Target, bacillithiol system redox-active protein YtxJ from a Planctomycetota bacterium: MSSTAITNETALREWISSDEPRWLFKHSNACGISTAAFDAYHEHLQVHPEQPSAHLVIQTHRPLSNLTAEILGRVHQSPQLFLIRGGEVLWTATHWSISAAAMASAWDAHAA

Starting minibinder: NKEFQSAAFSAVSEFFDKEFGNLVDYDKFERALDKIANIESEEEFLRELMKIFLKFYREYERLR

The predicted pose of the binder on its target:
């Protein structure tokens, strides 16, 4: 399945609070680092479409980006990827640490 | 391998988020960081990052 775009607070809160492991990607459409990381994120999801995934675009939904940082207790970075379950961060990566290999390892270690 | 660059970006981003919060124009800030993302030399990268840091620090401090 493709990553779901989160565009409102209710959707964000429901996504984060679910008791099933899931991805949340904070994407910046203003930088090449985030574009490359977002490509790697989608590469992983093409191989693992069963893993629930969502993203938000920081530039168009900055209040949601701020709310994510507040709820998860993690300082904002861009790009930023979370693996979440039940409101808790199981794993996170930023910048060039976001790769398909890193996501596969994180899922196996924390969600499987 | 970009571990040094990533750590430096994270530290600078954290500083601005904590100190200036809603004053930060993230689009402008992130574009500035992106312009130096491909610098391989750690010393040159840090020099360019410091210029970016000082530019935005002065801008946001004026608004605070």
């Amino acid at each position: 399945m493709s990553s779901t775009a989160i565009t409102n607070e209710t959707a964000l809160r429901e996504w984060i609070s679910s008791d099933e492991p899931r991805w949340l990607f904070k994407h910046s459409n203003a930088c090449g680092i985030s574009t490359a990381a977002f490509d790697a994120y989608h590469e992983h999801l093409q191989v693992h479409p069963e893993q629930p995934s969502a993203h938000l675009v920081i530039q168009t939904h900055r209040p949601l980006s701020n709310l994510t940082a507040e709820i998860l207790g993690r300082v904002h970075q861009s790009p930023q990827l979370f693996l979440i379950r039940g409101g808790e961060v199981l794993w996170t990566a930023t910048h060039w640490s976001i790769s398909a290999a890193a996501m596969a390892s994180a899922w196996d270690a924390h969600a499987a | 391998n970009k571990e040094f660059q990533s750590a430096a970006f994270s530290a600078v981003s954290e500083f601005f988020d904590k100190e200036f919060g809603n004053l930060v124009d993230y689009d402008k800030f992130e574009r500035a960081l992106d312009k130096i993302a491909n610098i391989e030399s750690e010393e040159e990268f840090l020099r360019e990052l410091m210029k970016i840091f000082l530019k935005f620090y002065r801008e946001y401090e004026r608004l605070r």

All structures and binding effects described here were predicted by computer, and none was measured in an experiment.

The first design carried K2G, in a loop where the binder's lysine lay against target W96. The complex was predicted to be far looser than with the starting sequence, which remained the baseline. The model could not place this binder reliably on the target. Glycine has no side chain to cover a tryptophan ring, and its flexibility may also have unsettled this end of the binder.

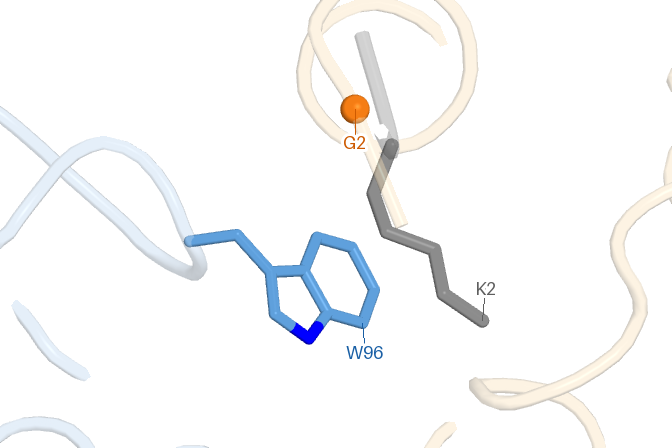
K2G beside target W96, with the old side chain in gray, the new residue in orange and the target in blue. Dashes in these pictures mark polar contacts in a single prediction; some don't hold up in repeat predictions, and the text doesn't count them.

S10N changed a serine in binder helix 1 whose backbone hydrogen-bonded to target Q77. In this variant, predicted recognition of the target was about the same, and the baseline was kept. The asparagine retained the backbone bond, rested against Q77 and bonded to target T94 and H95. Those bonds may only have repaid the cost of stripping water from the amide.

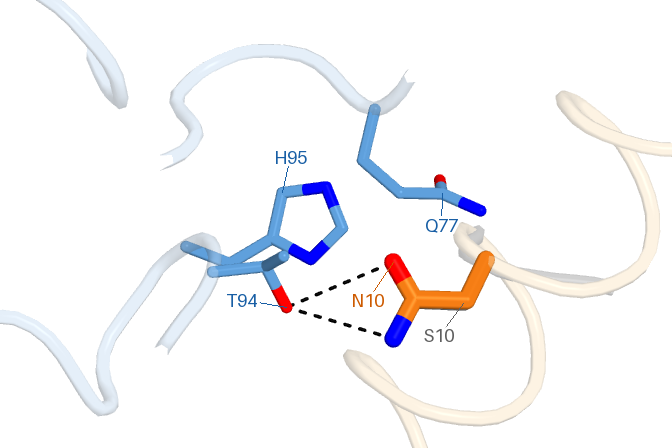
S10N with target Q77, T94 and H95.

E30D/D34N altered two acids in binder helix 2. E30 had hydrogen-bonded to target S28, Q59 and S78, while D34 had touched target C31 and bonded to the backbone of G32 and I33. This binder was a far weaker predicted hit than the baseline and was dropped. No dependable bound arrangement emerged. Backbone NH groups are good partners for a carboxylate, so neutralizing D34 may have hurt, but the two substitutions were not separated.

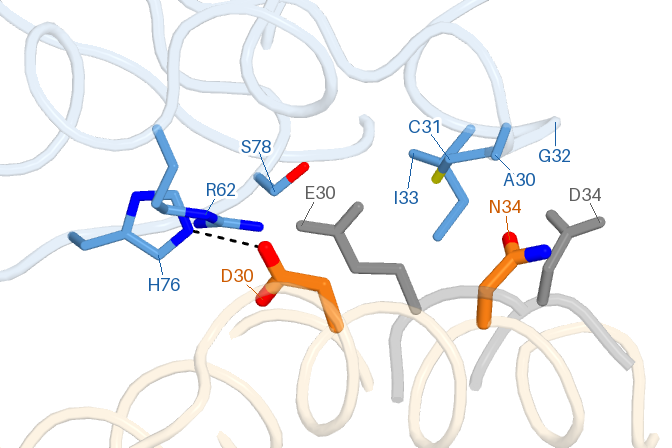
E30D/D34N with target A30, C31, G32, I33 and S78.

S13Q lengthened a helix 1 residue that had only grazed target Q77. Predicted binding moved upward, and the design became the baseline. The glutamine hydrogen-bonded to target H95 and to both the backbone and side chain of target S78, while binder D27 shifted from target Q59 to A30. The longer side chain probably reached polar partners that serine could not.

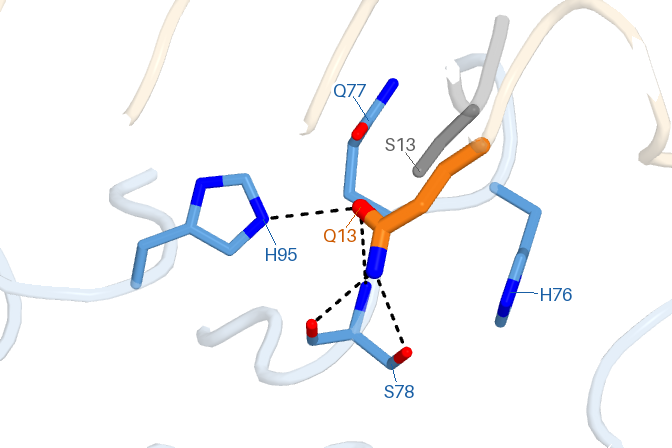
S13Q with target H76, Q77, S78 and H95.

A37G removed a helix 2 methyl group that sat against target I33. The modelled interface was plausibly less stable, so alanine stayed. Glycine made only glancing contact with target I33 and W96. Both the loss of a small hydrophobic contact and glycine's poor fit in helices could have contributed.

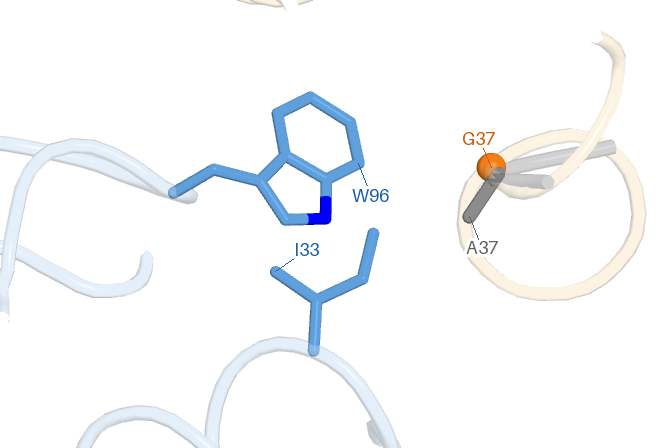
A37G with target I33 and W96.

Y26E replaced a helix 2 tyrosine that lay against target S28, I58, Q59 and R62 and hydrogen-bonded to S78. The predicted complex was likely tighter than with the baseline, and Y26E was carried forward alongside S13Q. The glutamate formed a salt bridge with target R62 and a hydrogen bond to target H76. Neighboring binder D27 also paired with R62 and touched target Q59. Matching the arginine's charge seemed to be worth more than the ring's broad contact.

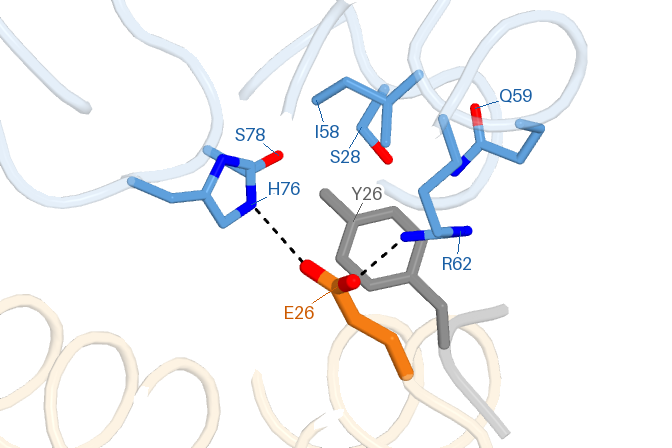
Y26E with target S28, I58, Q59, R62, H76 and S78.

E30H put a ring in place of the binder glutamate that hydrogen-bonded to target S28 and S78. Computed recognition of the target was much poorer, and the substitution was discarded. Histidine leaned on S78 but made neither bond, and binder D27 lost its salt bridge to target R62. A stiff, largely neutral ring was probably a poor stand-in for a carboxylate between serine hydroxyls.

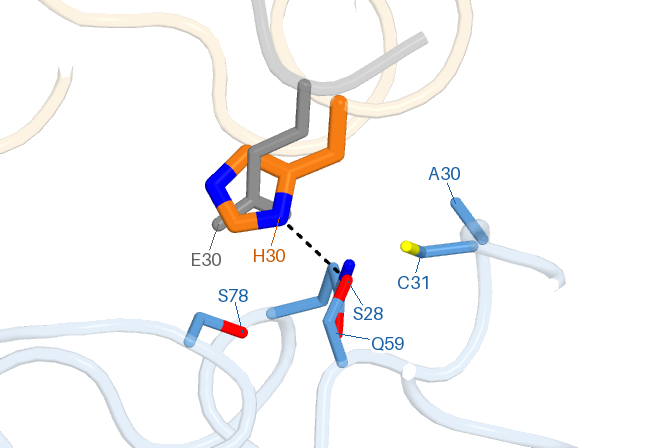
E30H with target S28, A30, C31, Q59 and S78.

D17N/E30D neutralized a helix 1 aspartate that touched target H76 and shortened the glutamate bonded to target S28 and S78. The model rated this binder a weaker hit than the baseline, which stood. N17 added a bond to the H76 backbone and D30 still reached both serines. Elsewhere, binder S10 lost a bond to target Q77, and binder D27 lost its contact with target Q59 and its salt bridge to R62. These losses may have outweighed the gain, though neither substitution could be singled out.

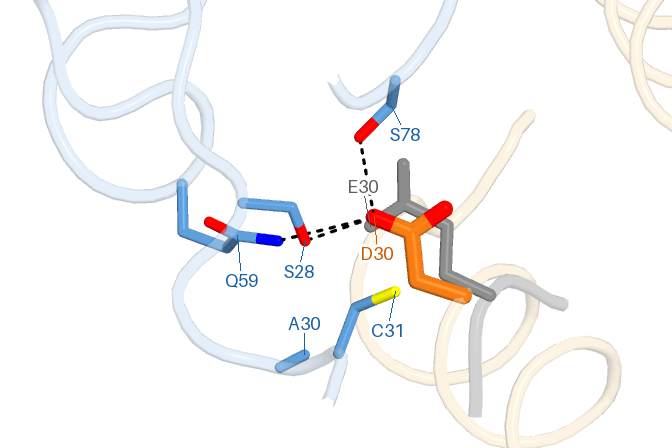
The E30D substitution of D17N/E30D, with target S28, A30, C31, Q59 and S78.

E30N swapped the same glutamate, the partner of target S28 and S78, for a shorter, neutral amide. The direction of predicted binding was downward, and the baseline was unchanged. Asparagine merely brushed S78, and nearby binder residues lost packing against target R62, A30 and C31. Since the similarly sized aspartate had reached both serines, the missing charge was a likelier cause than length.

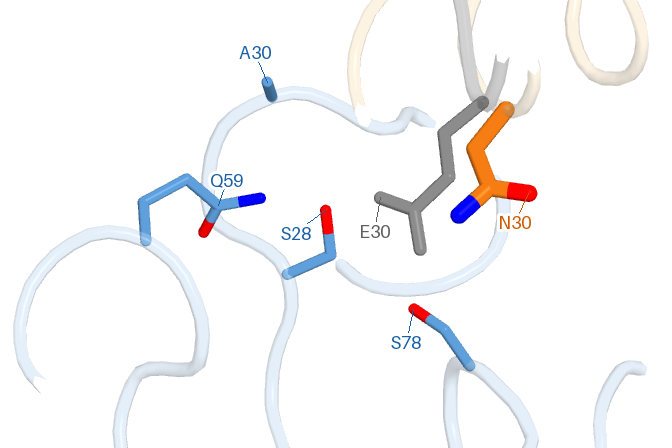
E30N with target S28, A30, Q59 and S78.

K28E/E30D reversed the charge of a helix 2 lysine that had no lasting target contact, and shortened the acid bonded to target S28 and S78. The resulting interface was predicted to be more stable, and both substitutions entered the baseline. Binder E28 also found no steady partner, while D30 bonded to target S28 and lay against target A30 and C31. Binder D17 and F20 gained contact with target V75 and H76 respectively, and binder D34 left C31. E30D had fared worse in other pairings, so K28E may have helped through longer-range electrostatics, but neither was tested alone.

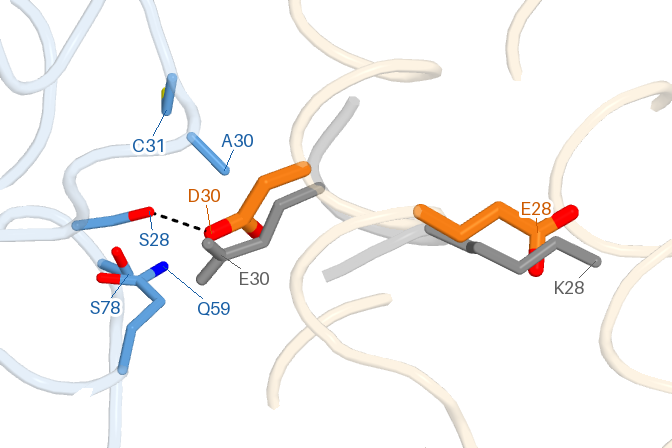
K28E/E30D with target S28, A30, C31, Q59 and S78.

S41D added a charge at a binder loop position with no persistent target contact. The modelled complex was likely looser than with the baseline, so serine was retained. The aspartate did not engage the target either. Binder D34 regained target C31, but the contacts of binder D17 and F20 with target V75 and H76 disappeared. Any effect was presumably indirect.

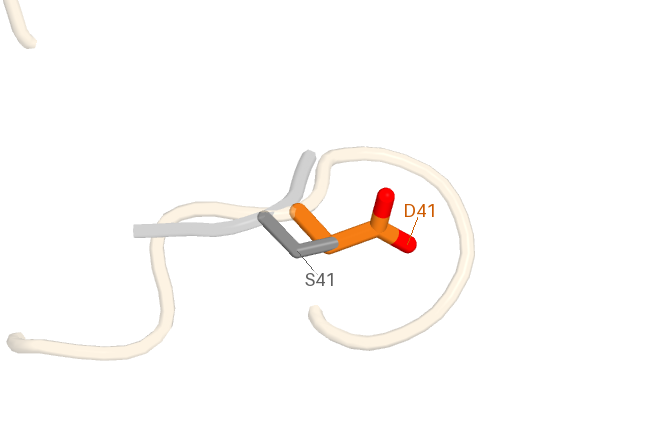
S41D, with no target residue near enough to be drawn.

F20Y added a hydroxyl to the helix 1 phenylalanine resting on target H76. In this variant, predicted recognition was poorer, and the baseline stayed as it was. Tyrosine rested on the same histidine, so the contacts did not explain the decline.

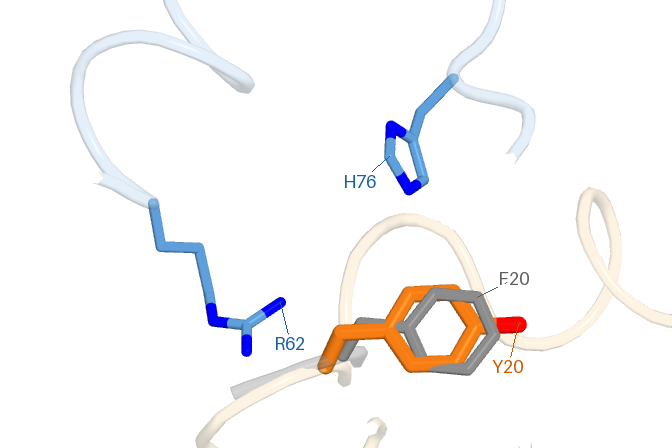
F20Y with target R62 and H76.

E59K reversed a charge in binder helix 3, at a position without steady target contact. This binder was a stronger predicted hit than the baseline and replaced it. The lysine itself stayed free of the target, but the loop between helices 1 and 2 engaged: the backbones of binder G21 and V24 hydrogen-bonded to target R62, and binder N22 to target N66. Binder F9, D17 and F20 lost contact with target H95, V75 and H76 respectively. The new charge may have favored this arrangement indirectly.

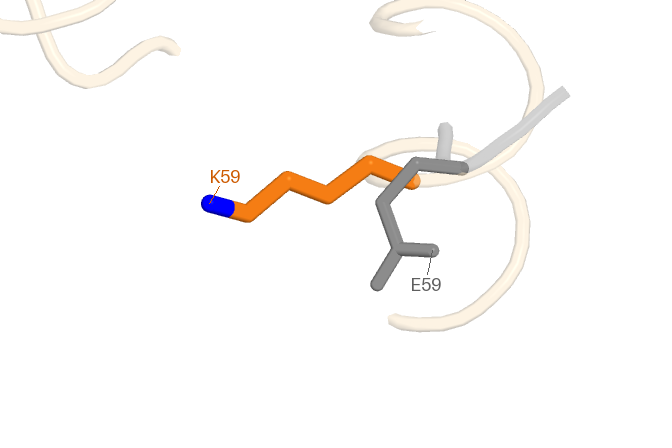
E59K, with no target residue within drawing distance.

K2F put an aromatic ring in place of the binder lysine lying on target W96. Expected binding went sharply downward, and lysine was kept. Phenylalanine still touched W96, and binder E26 lost contact with target Q59, which hardly accounted for so large a drop. As glycine had also fared badly, the site may have favored lysine's flexible chain and positive charge beside the tryptophan ring.

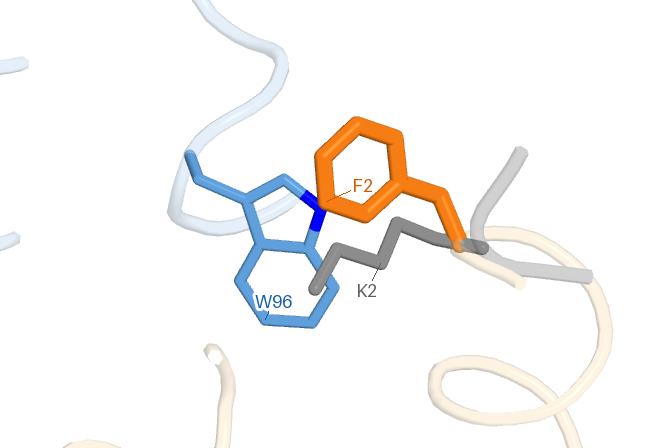
K2F beside target W96, with the old binder overlaid on the new pose.

G21W introduced a bulky side chain at the binder loop glycine whose backbone bonded to target R62. The computed interface was plausibly far less stable, and the design was set aside. Tryptophan settled against target V75 and Q77, and the binder shifted on the target. Binder S6 traded target H95 for S97, and binder F9 traded target I33 for H95. The loop probably could not hold the large ring in its earlier position.

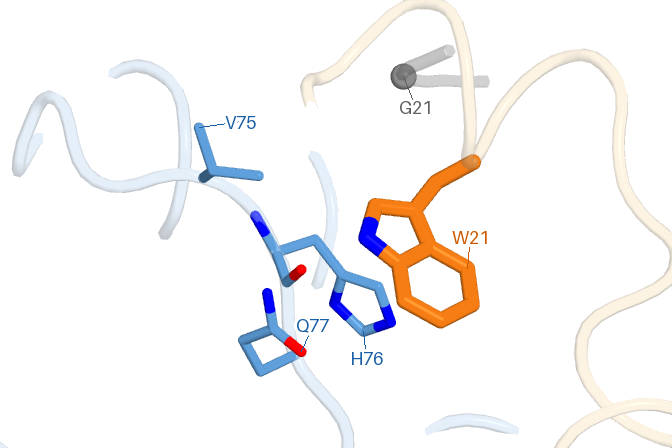
G21W with target V75, H76 and Q77, with the old binder overlaid on the new pose.

Q13H replaced the binder glutamine that lay against target Q77 and S78 and bonded to H95 and the S78 backbone. The complex was predicted to be much looser than with the baseline, so glutamine remained. Histidine kept only the Q77 contact, while binder S10 lost its bonds to Q77 and binder F9 left target I33. Like serine, histidine apparently could not place its polar atoms where the glutamine amide did.

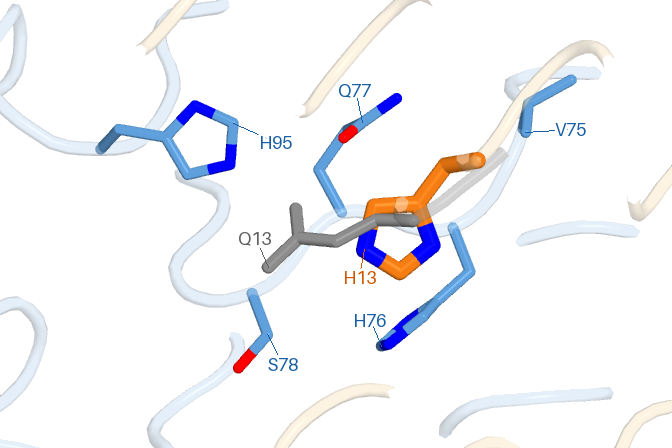
Q13H with target V75, H76, Q77, S78 and H95.

The best design overall was S13Q/Y26E/K28E/E30D/E59K. It was predicted to bind far better than the starting sequence, and its interface was modelled with confidence.

Final sequence: NKEFQSAAFSAVQEFFDKEFGNLVDEDEFDRALDKIANIESEEEFLRELMKIFLKFYRKYERLR

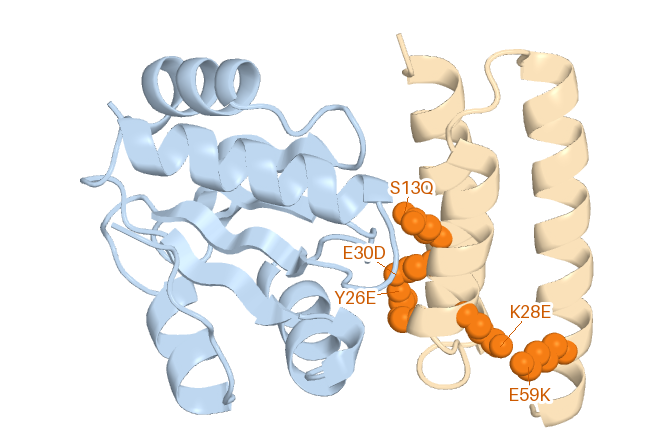
The final complex, with the target in pale blue, the binder in pale orange and side chains that differ from the start as orange spheres.

The predictions favored a binder that covered target W96 and I33 with K2, F9 and A37, keeping lysine at position 2 and a small nonpolar side chain at 37. Along the target's polar surface, they favored glutamine at binder position 13 for S78 and H95, an acid at 26 for R62 and H76, and a carboxylate at 30 for S28, Q59 and S78. Binder D34 held the backbone of target G32 and I33, and the binder loop containing G21 met target R62 and N66. Outside the contact surface, E59K was favored, as was K28E when paired with E30D.

The substitutions to avoid, by these predictions, were glycine at binder positions 2 or 37, phenylalanine at 2, histidine at 13 or 30, asparagine at 30 and tryptophan at 21. F20Y and S41D were also disfavored, for less clear reasons, as was E30D combined with either D17N or D34N.